# Side-chain swaps in an antibody against a Pseudomonadaceae antitoxin

The site on this MbcA/ParS/Xre antitoxin family protein from Pseudomonadaceae poses a mixed chemical problem. Acidic side chains sit among aromatic and aliphatic ones, beside a C-terminal tail with exposed backbone. An antibody Fv must cover the hydrophobic surface without leaving polar groups stranded. All structures and binding outcomes here come from computation, and none from experiment.

Target: MGSADGYLSAAMSLQASEVFCRLVETLDALLELYEGDLEGALRWLTAPNVVLANERPVELLATEAGTRAVQQAIHAIEYGLPV

Starting Fv: VH: QVQLVQSGAEVKKPGASVKVSCKASGYTFTIKQISWVRQAPGQGLEWMGVIIDEDSTHYAQKLQGRVTMTTDTSTSTAYMELRSLRSDDTAVYYCARFSRMRAGVWGQGTTVTVSS VL: DIQMTQSPSSLSASVGDRVTITCRASEDIDSFLSWYQQKPGKAPKLLIYAADRLETGVPSRFSGSGSGTDFTLTISSLQPEDFATYYCQQGLSGITFGQGTKLEIK

This is the structural model for those sequences.
């Protein structure tokens, strides 16, 4: 286990933690939207989604730009705004 | 538990303005996320816009420039003002709490009649 | 804008009948579809949300189904208090109502 391997592992672990946090925040917002209906929230998160150009929202969470698009879509739906 | 009570009926002339109030009551209620929906006589429901909070509003494109929605948190009251009234603005005006893509709480409606 | 088209525009039925009302969206709206009942002189009342979820206090004879563009409201055994106008509403992109379906007593 070289120090270069430890450095890469730490960097990848940080990126995974950031994606996980975005996932948790997004799921929390969806659970509010779905009033605790986890099945509905997970369906929205994992299926191709027309408001996001038929992308799967969970896959968009891999980037900050994708996460902003997902969060904006949830916000628009929550308040009845055009998407 | 939560109730929305609206101001009384109004009769206006073309070119005037009307301001309808919508007072929320019930404990733990915050006056936000209030949408306004109108219904012309014998017609369906038309969404007019939403006020999410004091700083965030979005209006139906058809009404842009003629409508202003505000809230007063100290009195738990939302307001909708429609300016430059026309005869086809004659309708019943409802306030409703739209949350999570639906409206479970509606005001009783305010009839606004615009006639010469 | 997403247009919502209801069918039929009006319907006559008797107490005890099974009634079906349909709503078609001009675009895929997932399951972001609600149904409302409105009686003359009254505000709309929420019946169904998320296409098939029954609002609290709504009798179980009301049910909803569908996803995407085609949705159905069903009343399994019509009661005297069910004569009203019914509206669908999409909540995916803005708020749009269908034109209404008037359910009248036969």
């Amino acid at each position: 286990m070289g120090s270069a391997d430890g450095y890469l592992s730490a960097a990848m672990s940080l990126q995974a933690s950031e994606v996980f946090c975005r996932l948790v925040e997004t799921l929390d917002a969806l659970l509010e939207l779905y009033e605790g209906d986890l099945e509905g929230a997970l369906r929205w998160l994992t299926a191709p989604n027309v408001v996001l150009a038929n992308e799967r929202p969970v896959e968009l969470l891999a980037t900050e730009a994708g996460t902003r698009a997902v969060q904006q879509a949830i916000h628009a739906i929550e308040y009845g705004l055009p998407v | 538990q939560v109730q929305l009570v609206q101001s009384g009926a109004e009769v206006k002339k073309p070119g005037a303005s009307v301001k309808v109030s919508c007072k929320a009551s019930g404990y733990t209620f915050t006056i936000k996320q209030i949408s306004w929906v109108r219904q012309a006589p014998g017609q369906g429901l038309e969404w007019m816009g939403v006020i999410i909070d004091e700083d965030s509003t979005h209006y139906a494109q058809k009404l842009q420039g003629r409508v202003t929605m505000t809230t007063d948190t100290s009195t738990s009251t939302a307001y909708m003002e429609l300016r430059s009234l026309r005869s086809d603005d004659t309708a019943v005006y409802y306030c409703a709490r739209f949350s999570r893509m639906r409206a479970g709480v509606w005001g009783q409606g305010t009839t606004v009649t615009v006639s010469s | 804008d997403i247009q919502m088209t209801q069918s039929p525009s009006s319907l006559s039925a008797s107490v005890g009948d099974r009634v079906t009302i349909t709503c078609r969206a001009s675009e895929d709206i997932d399951s972001f579809l609600s149904w409302y009942q409105q009686k003359p002189g009254k505000a709309p009342k929420l019946l169904i949300y998320a296409a098939d979820r029954l609002e609290t206090g709504v009798p179980s004879r009301f049910s909803g189904s569908g996803s995407g563009t085609d949705f159905t409201l069903t009343i399994s055994s019509l009661q005297p208090e069910d004569f009203a106008t019914y509206y669908c509403q999409q909540g995916l992109s803005g708020i749009t109502f269908g034109q209404g379906t008037k359910l009248e007593i036969k």

Numbering is sequential along each chain. Each candidate is compared with the working design, the best so far.

## Light-chain S31D + L92F

Computed binding stays about level, and neither swap is kept. In CDR-L1, Asp31 turns a glancing contact with target Arg43 into a salt bridge. In CDR-L3, Phe92 retains target Val51 but trades Ile77 for Val50. The new contacts bring no net benefit.

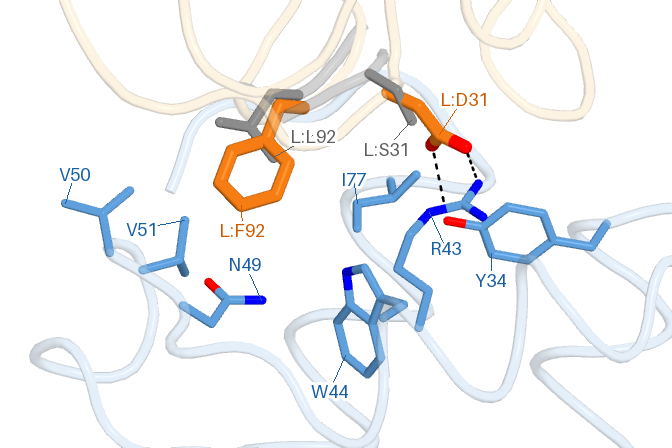
Light-chain S31D and L92F near target Arg43, Val50, Val51 and Ile77, with old side chains gray, new ones orange and target residues blue. The close-ups each come from a single predicted structure, whose polar contacts are dashed; the discussion ignores those that don't recur across predictions.

## Heavy-chain R102E + light-chain G94N

This candidate ranks far lower, with no reliable pose. Arg102 in CDR-H3 normally pairs with target Glu35, which glutamate would probably repel. Gly94 in CDR-L3 hydrogen-bonds backbone to backbone with target Leu81, where a side chain may be awkward.

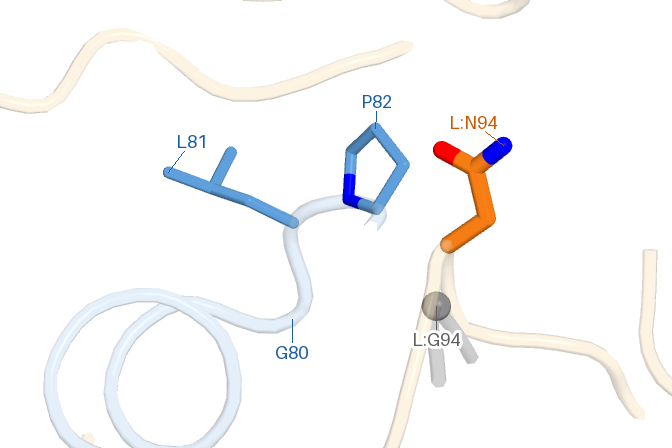
Light-chain G94N beside target Gly80, Leu81 and Pro82.

## Heavy-chain I52N + F98H

The ranking is essentially unchanged, so the working design stands. Asn52 in CDR-H2 keeps isoleucine's contact with target Tyr79 but loses Leu81. His98 in CDR-H3, like phenylalanine, only grazes target Glu78.

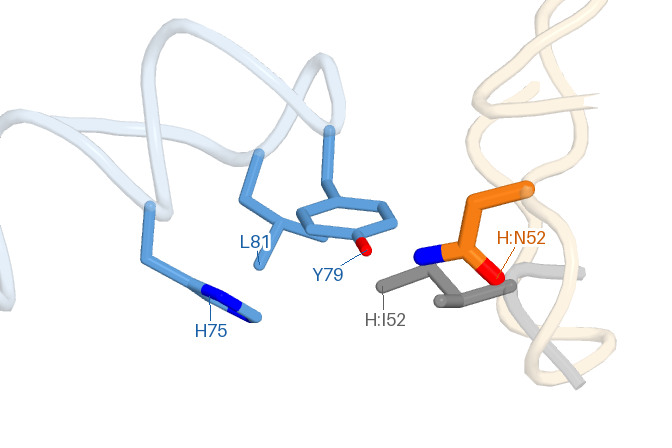
Heavy-chain I52N near target His75, Tyr79 and Leu81.

## Heavy-chain R102L + light-chain D30L + I95L

Computed binding drops sharply, and the pose is uncertain. Leucine cannot replace Arg102's salt bridge to target Glu35, a plausible cause. Asp30, which skims target Trp44 and Asn49, and Ile95, which rests on Gly80, change too and could contribute.

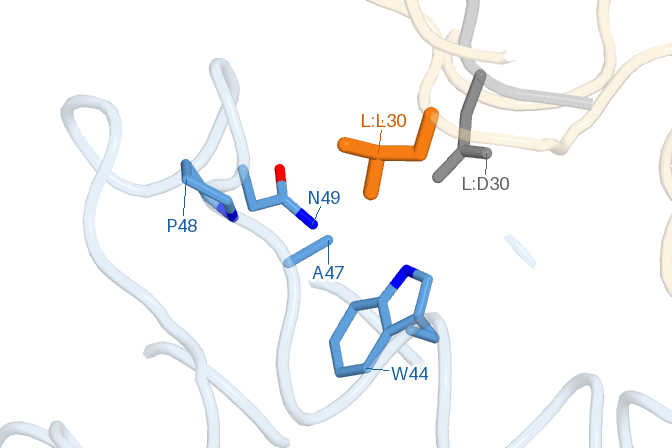
Light-chain D30L near target Trp44 and Asn49.

## Heavy-chain H58I + light-chain F32Y

The candidate is expected to be a much weaker binder and has no dependable pose. His58 normally lies against target Leu81, and Phe32 against target Tyr34, Trp44 and Ile77. An added hydroxyl may fit that hydrophobic patch poorly, but either swap could be responsible.

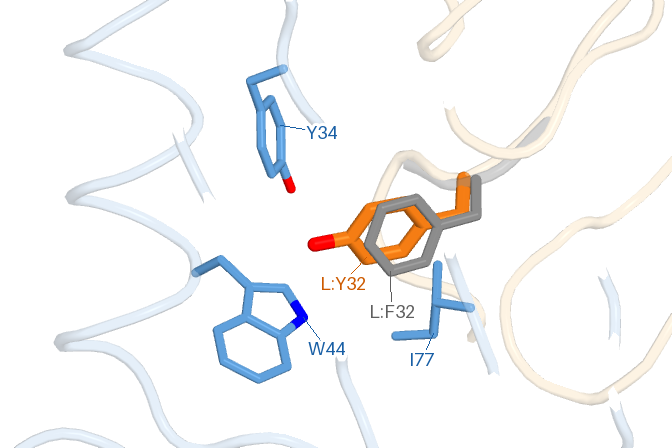
Light-chain F32Y, laid onto the earlier pose, with target Tyr34, Trp44 and Ile77.

## Heavy-chain F98K + light-chain S93N

Computed binding goes up substantially, making this the working design. Where Phe98 only brushed target Glu78, Lys98 hydrogen-bonds to the backbone of Ile77 and Glu78. These residues lie near a helix end, where free carbonyls typically welcome an ammonium group. Asn93 in CDR-L3 keeps serine's hydrogen bond to the target Val83 backbone and adds packing against that residue.

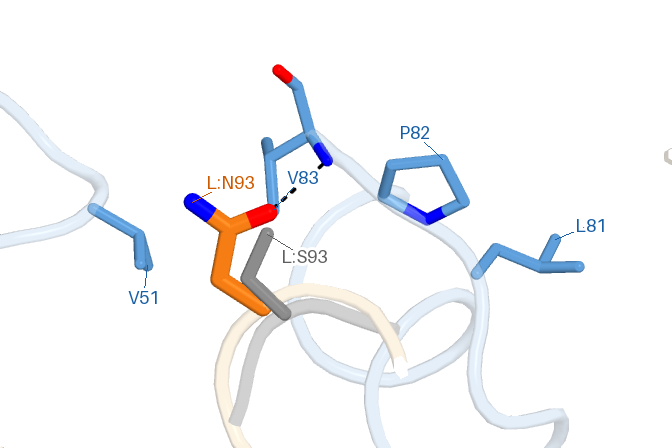
Light-chain S93N beside target Leu81, Pro82 and Val83.

## Heavy-chain K32D + Q33N + light-chain I95V

This candidate ranks higher, and all three swaps carry forward. Asn33 in CDR-H1 retains glutamine's packing on target Tyr79 and adds a hydrogen bond to the Glu78 backbone, perhaps because the shorter amide is better placed. Neither Lys32 nor Asp32 makes steady contact, and Val95 touches target Gly80 as isoleucine did.

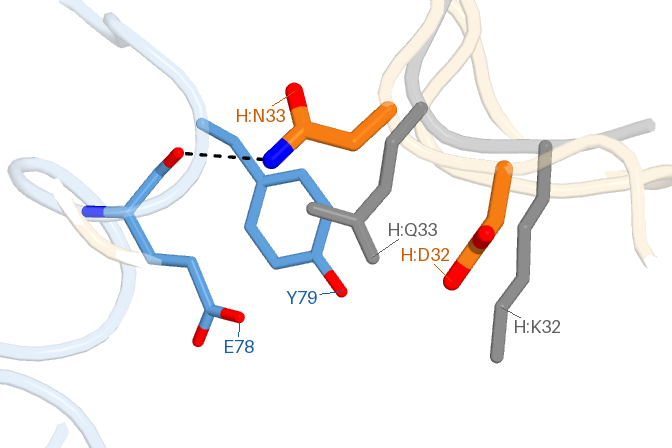
Heavy-chain Q33N and K32D with target Glu78 and Tyr79.

## Light-chain D28Y + G94M

The pair ranks much worse. Tyr28 meets target Val50 as aspartate did, while Met94 keeps the backbone bond to Leu81 and adds Pro82. However, heavy-chain Asn33 loses its bond to target Glu78, and light-chain Arg53 leaves Asp37. The extra bulk may disturb the wider fit.

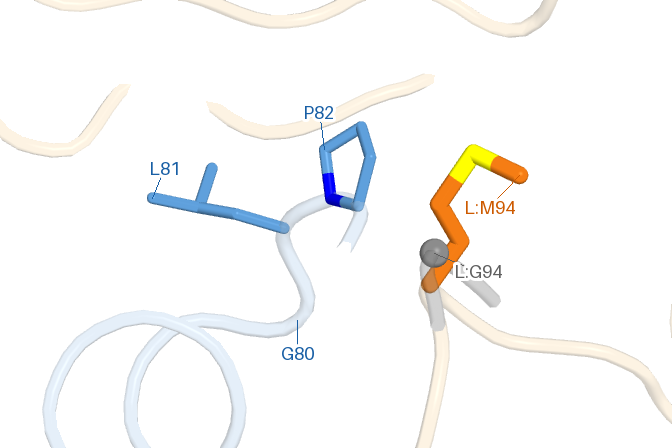
Light-chain G94M beside target Gly80, Leu81 and Pro82.

## Heavy-chain I52M + light-chain Y49K

Computed binding goes down steeply, and the pose changes. Met52 keeps target Tyr79 but loses Leu81. Framework position 49 goes from skimming target Glu35 to skimming Pro82. Asn52 also lost Leu81 without an overall penalty, so that loss alone is an unlikely explanation.

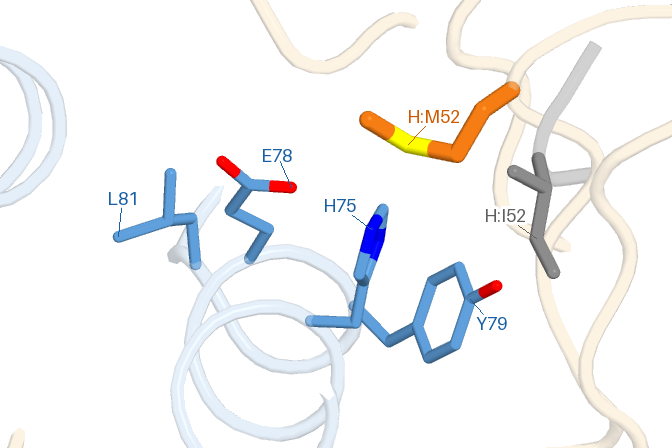
Heavy-chain I52M near target His75, Glu78, Tyr79 and Leu81.

## Heavy-chain R100Y + light-chain N93W

A far weaker binder is predicted. Tyr100 in CDR-H3 still lies against target Glu32, Leu33 and Glu35, but forfeits arginine's salt bridges to Glu32 and Glu78 and its bond to the Glu32 backbone. Trp93 reaches target Val50 and Val51 but drops the hydrogen bond to Val83. Aromatic packing seems a poor substitute for these polar links.

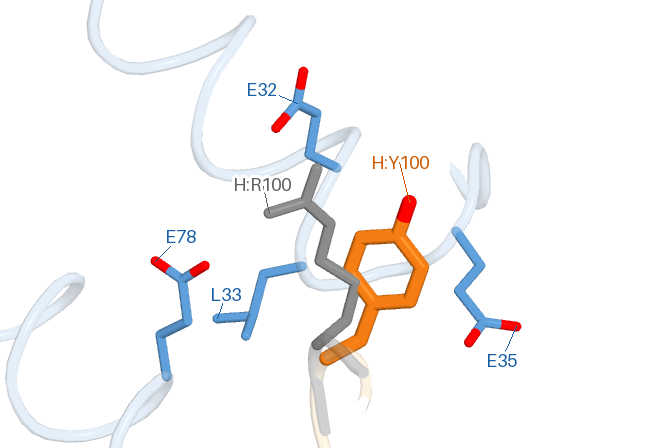
Heavy-chain R100Y among target Glu32, Leu33, Glu35 and Glu78.

## Heavy-chain N33Q + light-chain N93S

Restoring these starting residues ranks far lower. Gln33 loses the bond to the target Glu78 backbone, and Ser93 still hydrogen-bonds to Val83 but no longer packs against it. Heavy-chain Arg100 also loses its salt bridge to Glu78. This supports the asparagines jointly without separating their contributions.

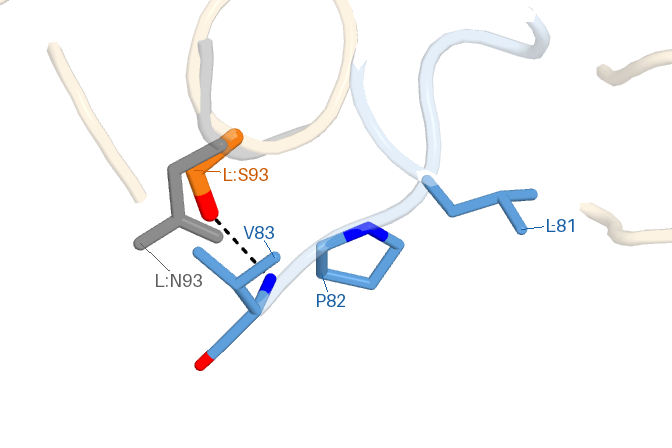
Light-chain N93S beside target Leu81, Pro82 and Val83.

## Heavy-chain S99L + light-chain L92M

Computed binding goes up, and both swaps enter the working design. Leu99 in CDR-H3 only grazes target Glu35, as serine did. Met92 keeps target Val51 and gives up Ile77. The contacts do not explain the gain.

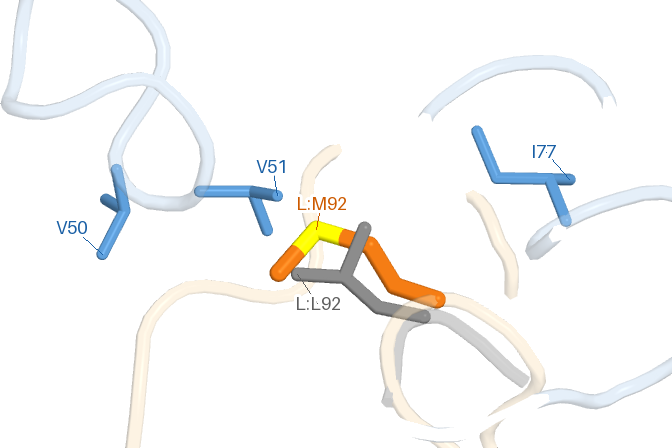
Light-chain L92M near target Val50, Val51 and Ile77.

## Heavy-chain I34L + light-chain R53L

This candidate ranks much lower. Heavy-chain position 34 has no steady target contact either way. Arg53 in CDR-L2 hydrogen-bonds to the target Tyr34 backbone and lies against Asp37, whereas the shorter, nonpolar leucine does neither. That loss is the likelier cause.

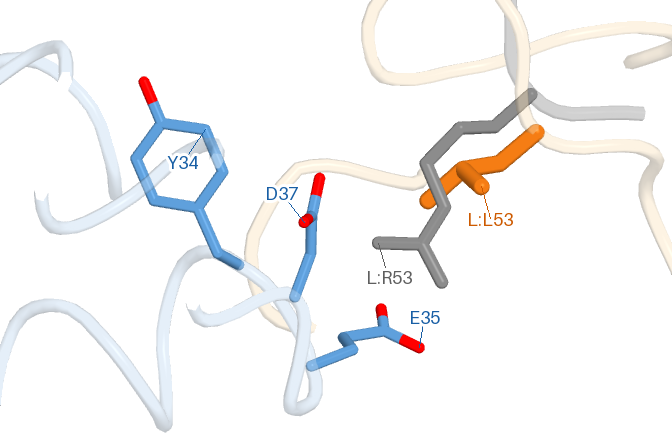
Light-chain R53L near target Tyr34, Glu35 and Asp37.

## Heavy-chain N33L + M101T

Computed binding falls a long way, leaving no trustworthy pose. Leucine's side chain cannot make Asn33's hydrogen bond to target Glu78. Threonine may be too short to replace Met101 of CDR-H3 against target Leu33 and Tyr34.

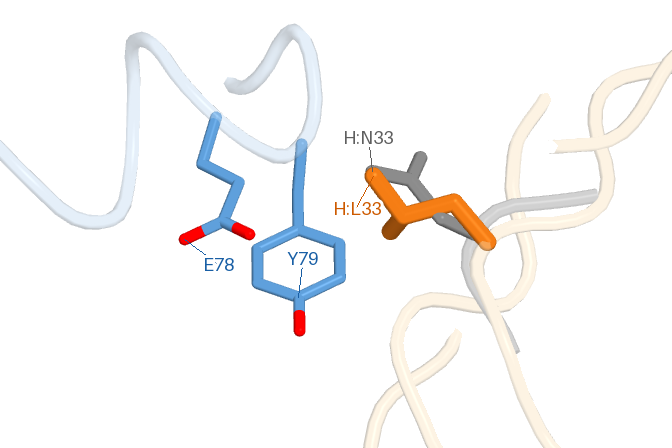
Heavy-chain N33L, laid onto the earlier pose, with target Glu78 and Tyr79.

## Heavy-chain R102K + light-chain Y49N

The result ranks far worse. Lys102 preserves the salt bridge to target Glu35, while Asn49 loses tyrosine's slight touch there. Heavy-chain Asn33, Lys98 and Arg100 all lose their polar links to target Glu78. Keeping the charge at 102 is apparently not enough to protect the interface from this pair.

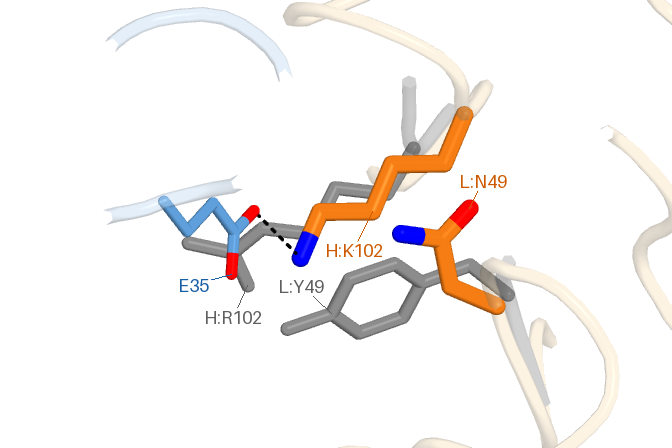
Heavy-chain R102K and light-chain Y49N with target Glu35.

## Heavy-chain D32S + R100A

This candidate is expected to be a weaker binder, and its pose shifts. Ser32 loses aspartate's faint contact with target Tyr79. Ala100 touches Tyr79 but gives up the salt bridges to target Glu32 and Glu78. Heavy-chain Lys98 leaves the Ile77 and Glu78 backbone to pair with Glu35, perhaps compensating in part.

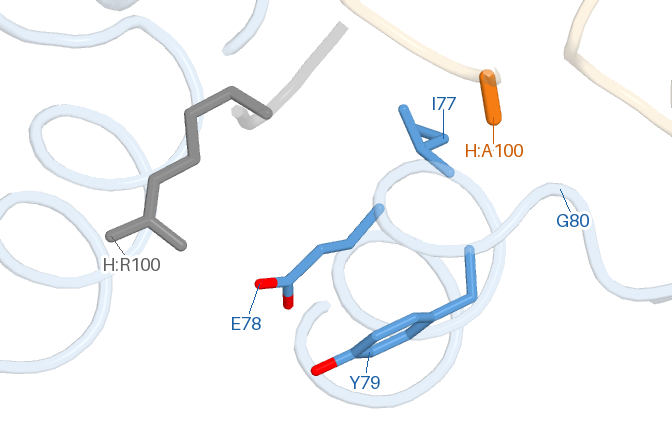
Heavy-chain R100A, with the old binder laid onto the new pose, near target Ile77, Glu78, Tyr79 and Gly80.

## Heavy-chain N33G + K98L

Computed binding goes down heavily. Gly33 scarcely reaches target Tyr79, and Leu98 rests against that ring, so the side-chain hydrogen bonds to the Ile77 and Glu78 backbone vanish. New packing by heavy-chain Leu99 and a backbone bond from Arg100 to Glu78 do not appear to make up for them.

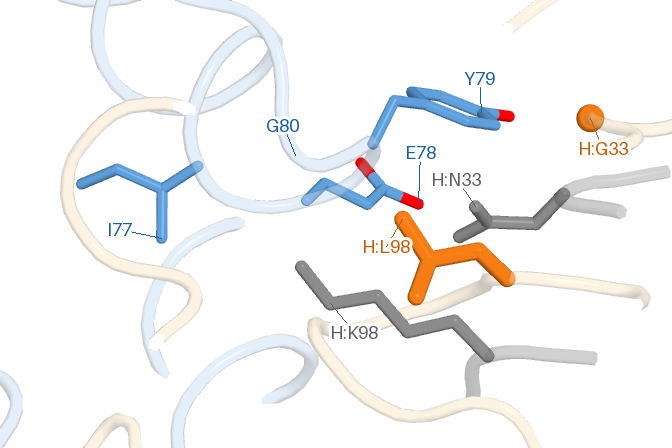
Heavy-chain K98L and N33G near target Ile77, Glu78, Tyr79 and Gly80.

## The final design

The best design carries heavy-chain K32D + Q33N + F98K + S99L and light-chain L92M + S93N + I95V. It ranks far higher than the start, and its interface is predicted with confidence.

Final Fv: VH: QVQLVQSGAEVKKPGASVKVSCKASGYTFTIDNISWVRQAPGQGLEWMGVIIDEDSTHYAQKLQGRVTMTTDTSTSTAYMELRSLRSDDTAVYYCARKLRMRAGVWGQGTTVTVSS VL: DIQMTQSPSSLSASVGDRVTITCRASEDIDSFLSWYQQKPGKAPKLLIYAADRLETGVPSRFSGSGSGTDFTLTISSLQPEDFATYYCQQGMNGVTFGQGTKLEIK

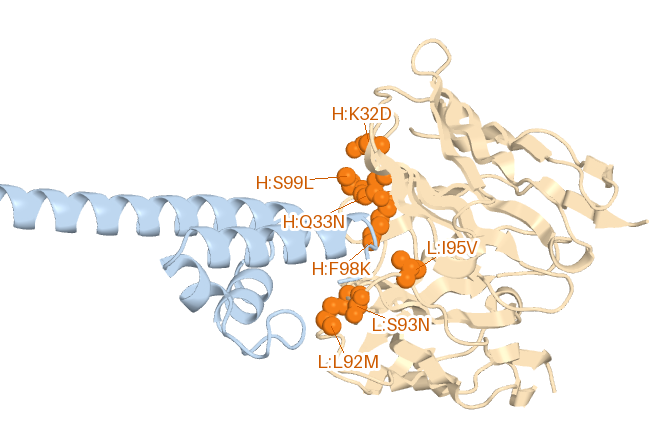
The final complex, with the target pale blue, the binder pale orange and side chains that differ from the start as orange spheres.

## What this target wants

The predictions favor hydrogen-bond donors at the target's Ile77 and Glu78 backbone, supplied by heavy-chain Asn33 and Lys98. They also favor long, basic side chains along the acidic surface: heavy-chain Arg100 for Glu32 and Glu78, heavy-chain Arg102 for Glu35, and light-chain Arg53 near Asp37 and the Tyr34 backbone.

Nonpolar contact comes from light-chain Phe32 on target Tyr34, Trp44 and Ile77, heavy-chain Met101 on Leu33 and Tyr34, and light-chain Met92 on Val51. Heavy-chain Ile52 and His58 cover target Leu81. Along the target's tail, the modelled preference is for compact light-chain residues, with Asn93 and Gly94 bonding to the backbone and Val95 against Gly80.

The predictions argue against trading the polar anchors for hydrophobic bulk, placing an acid opposite target Glu35, or enlarging light-chain Gly94. Because every candidate combines swaps, each single-position preference remains an inference.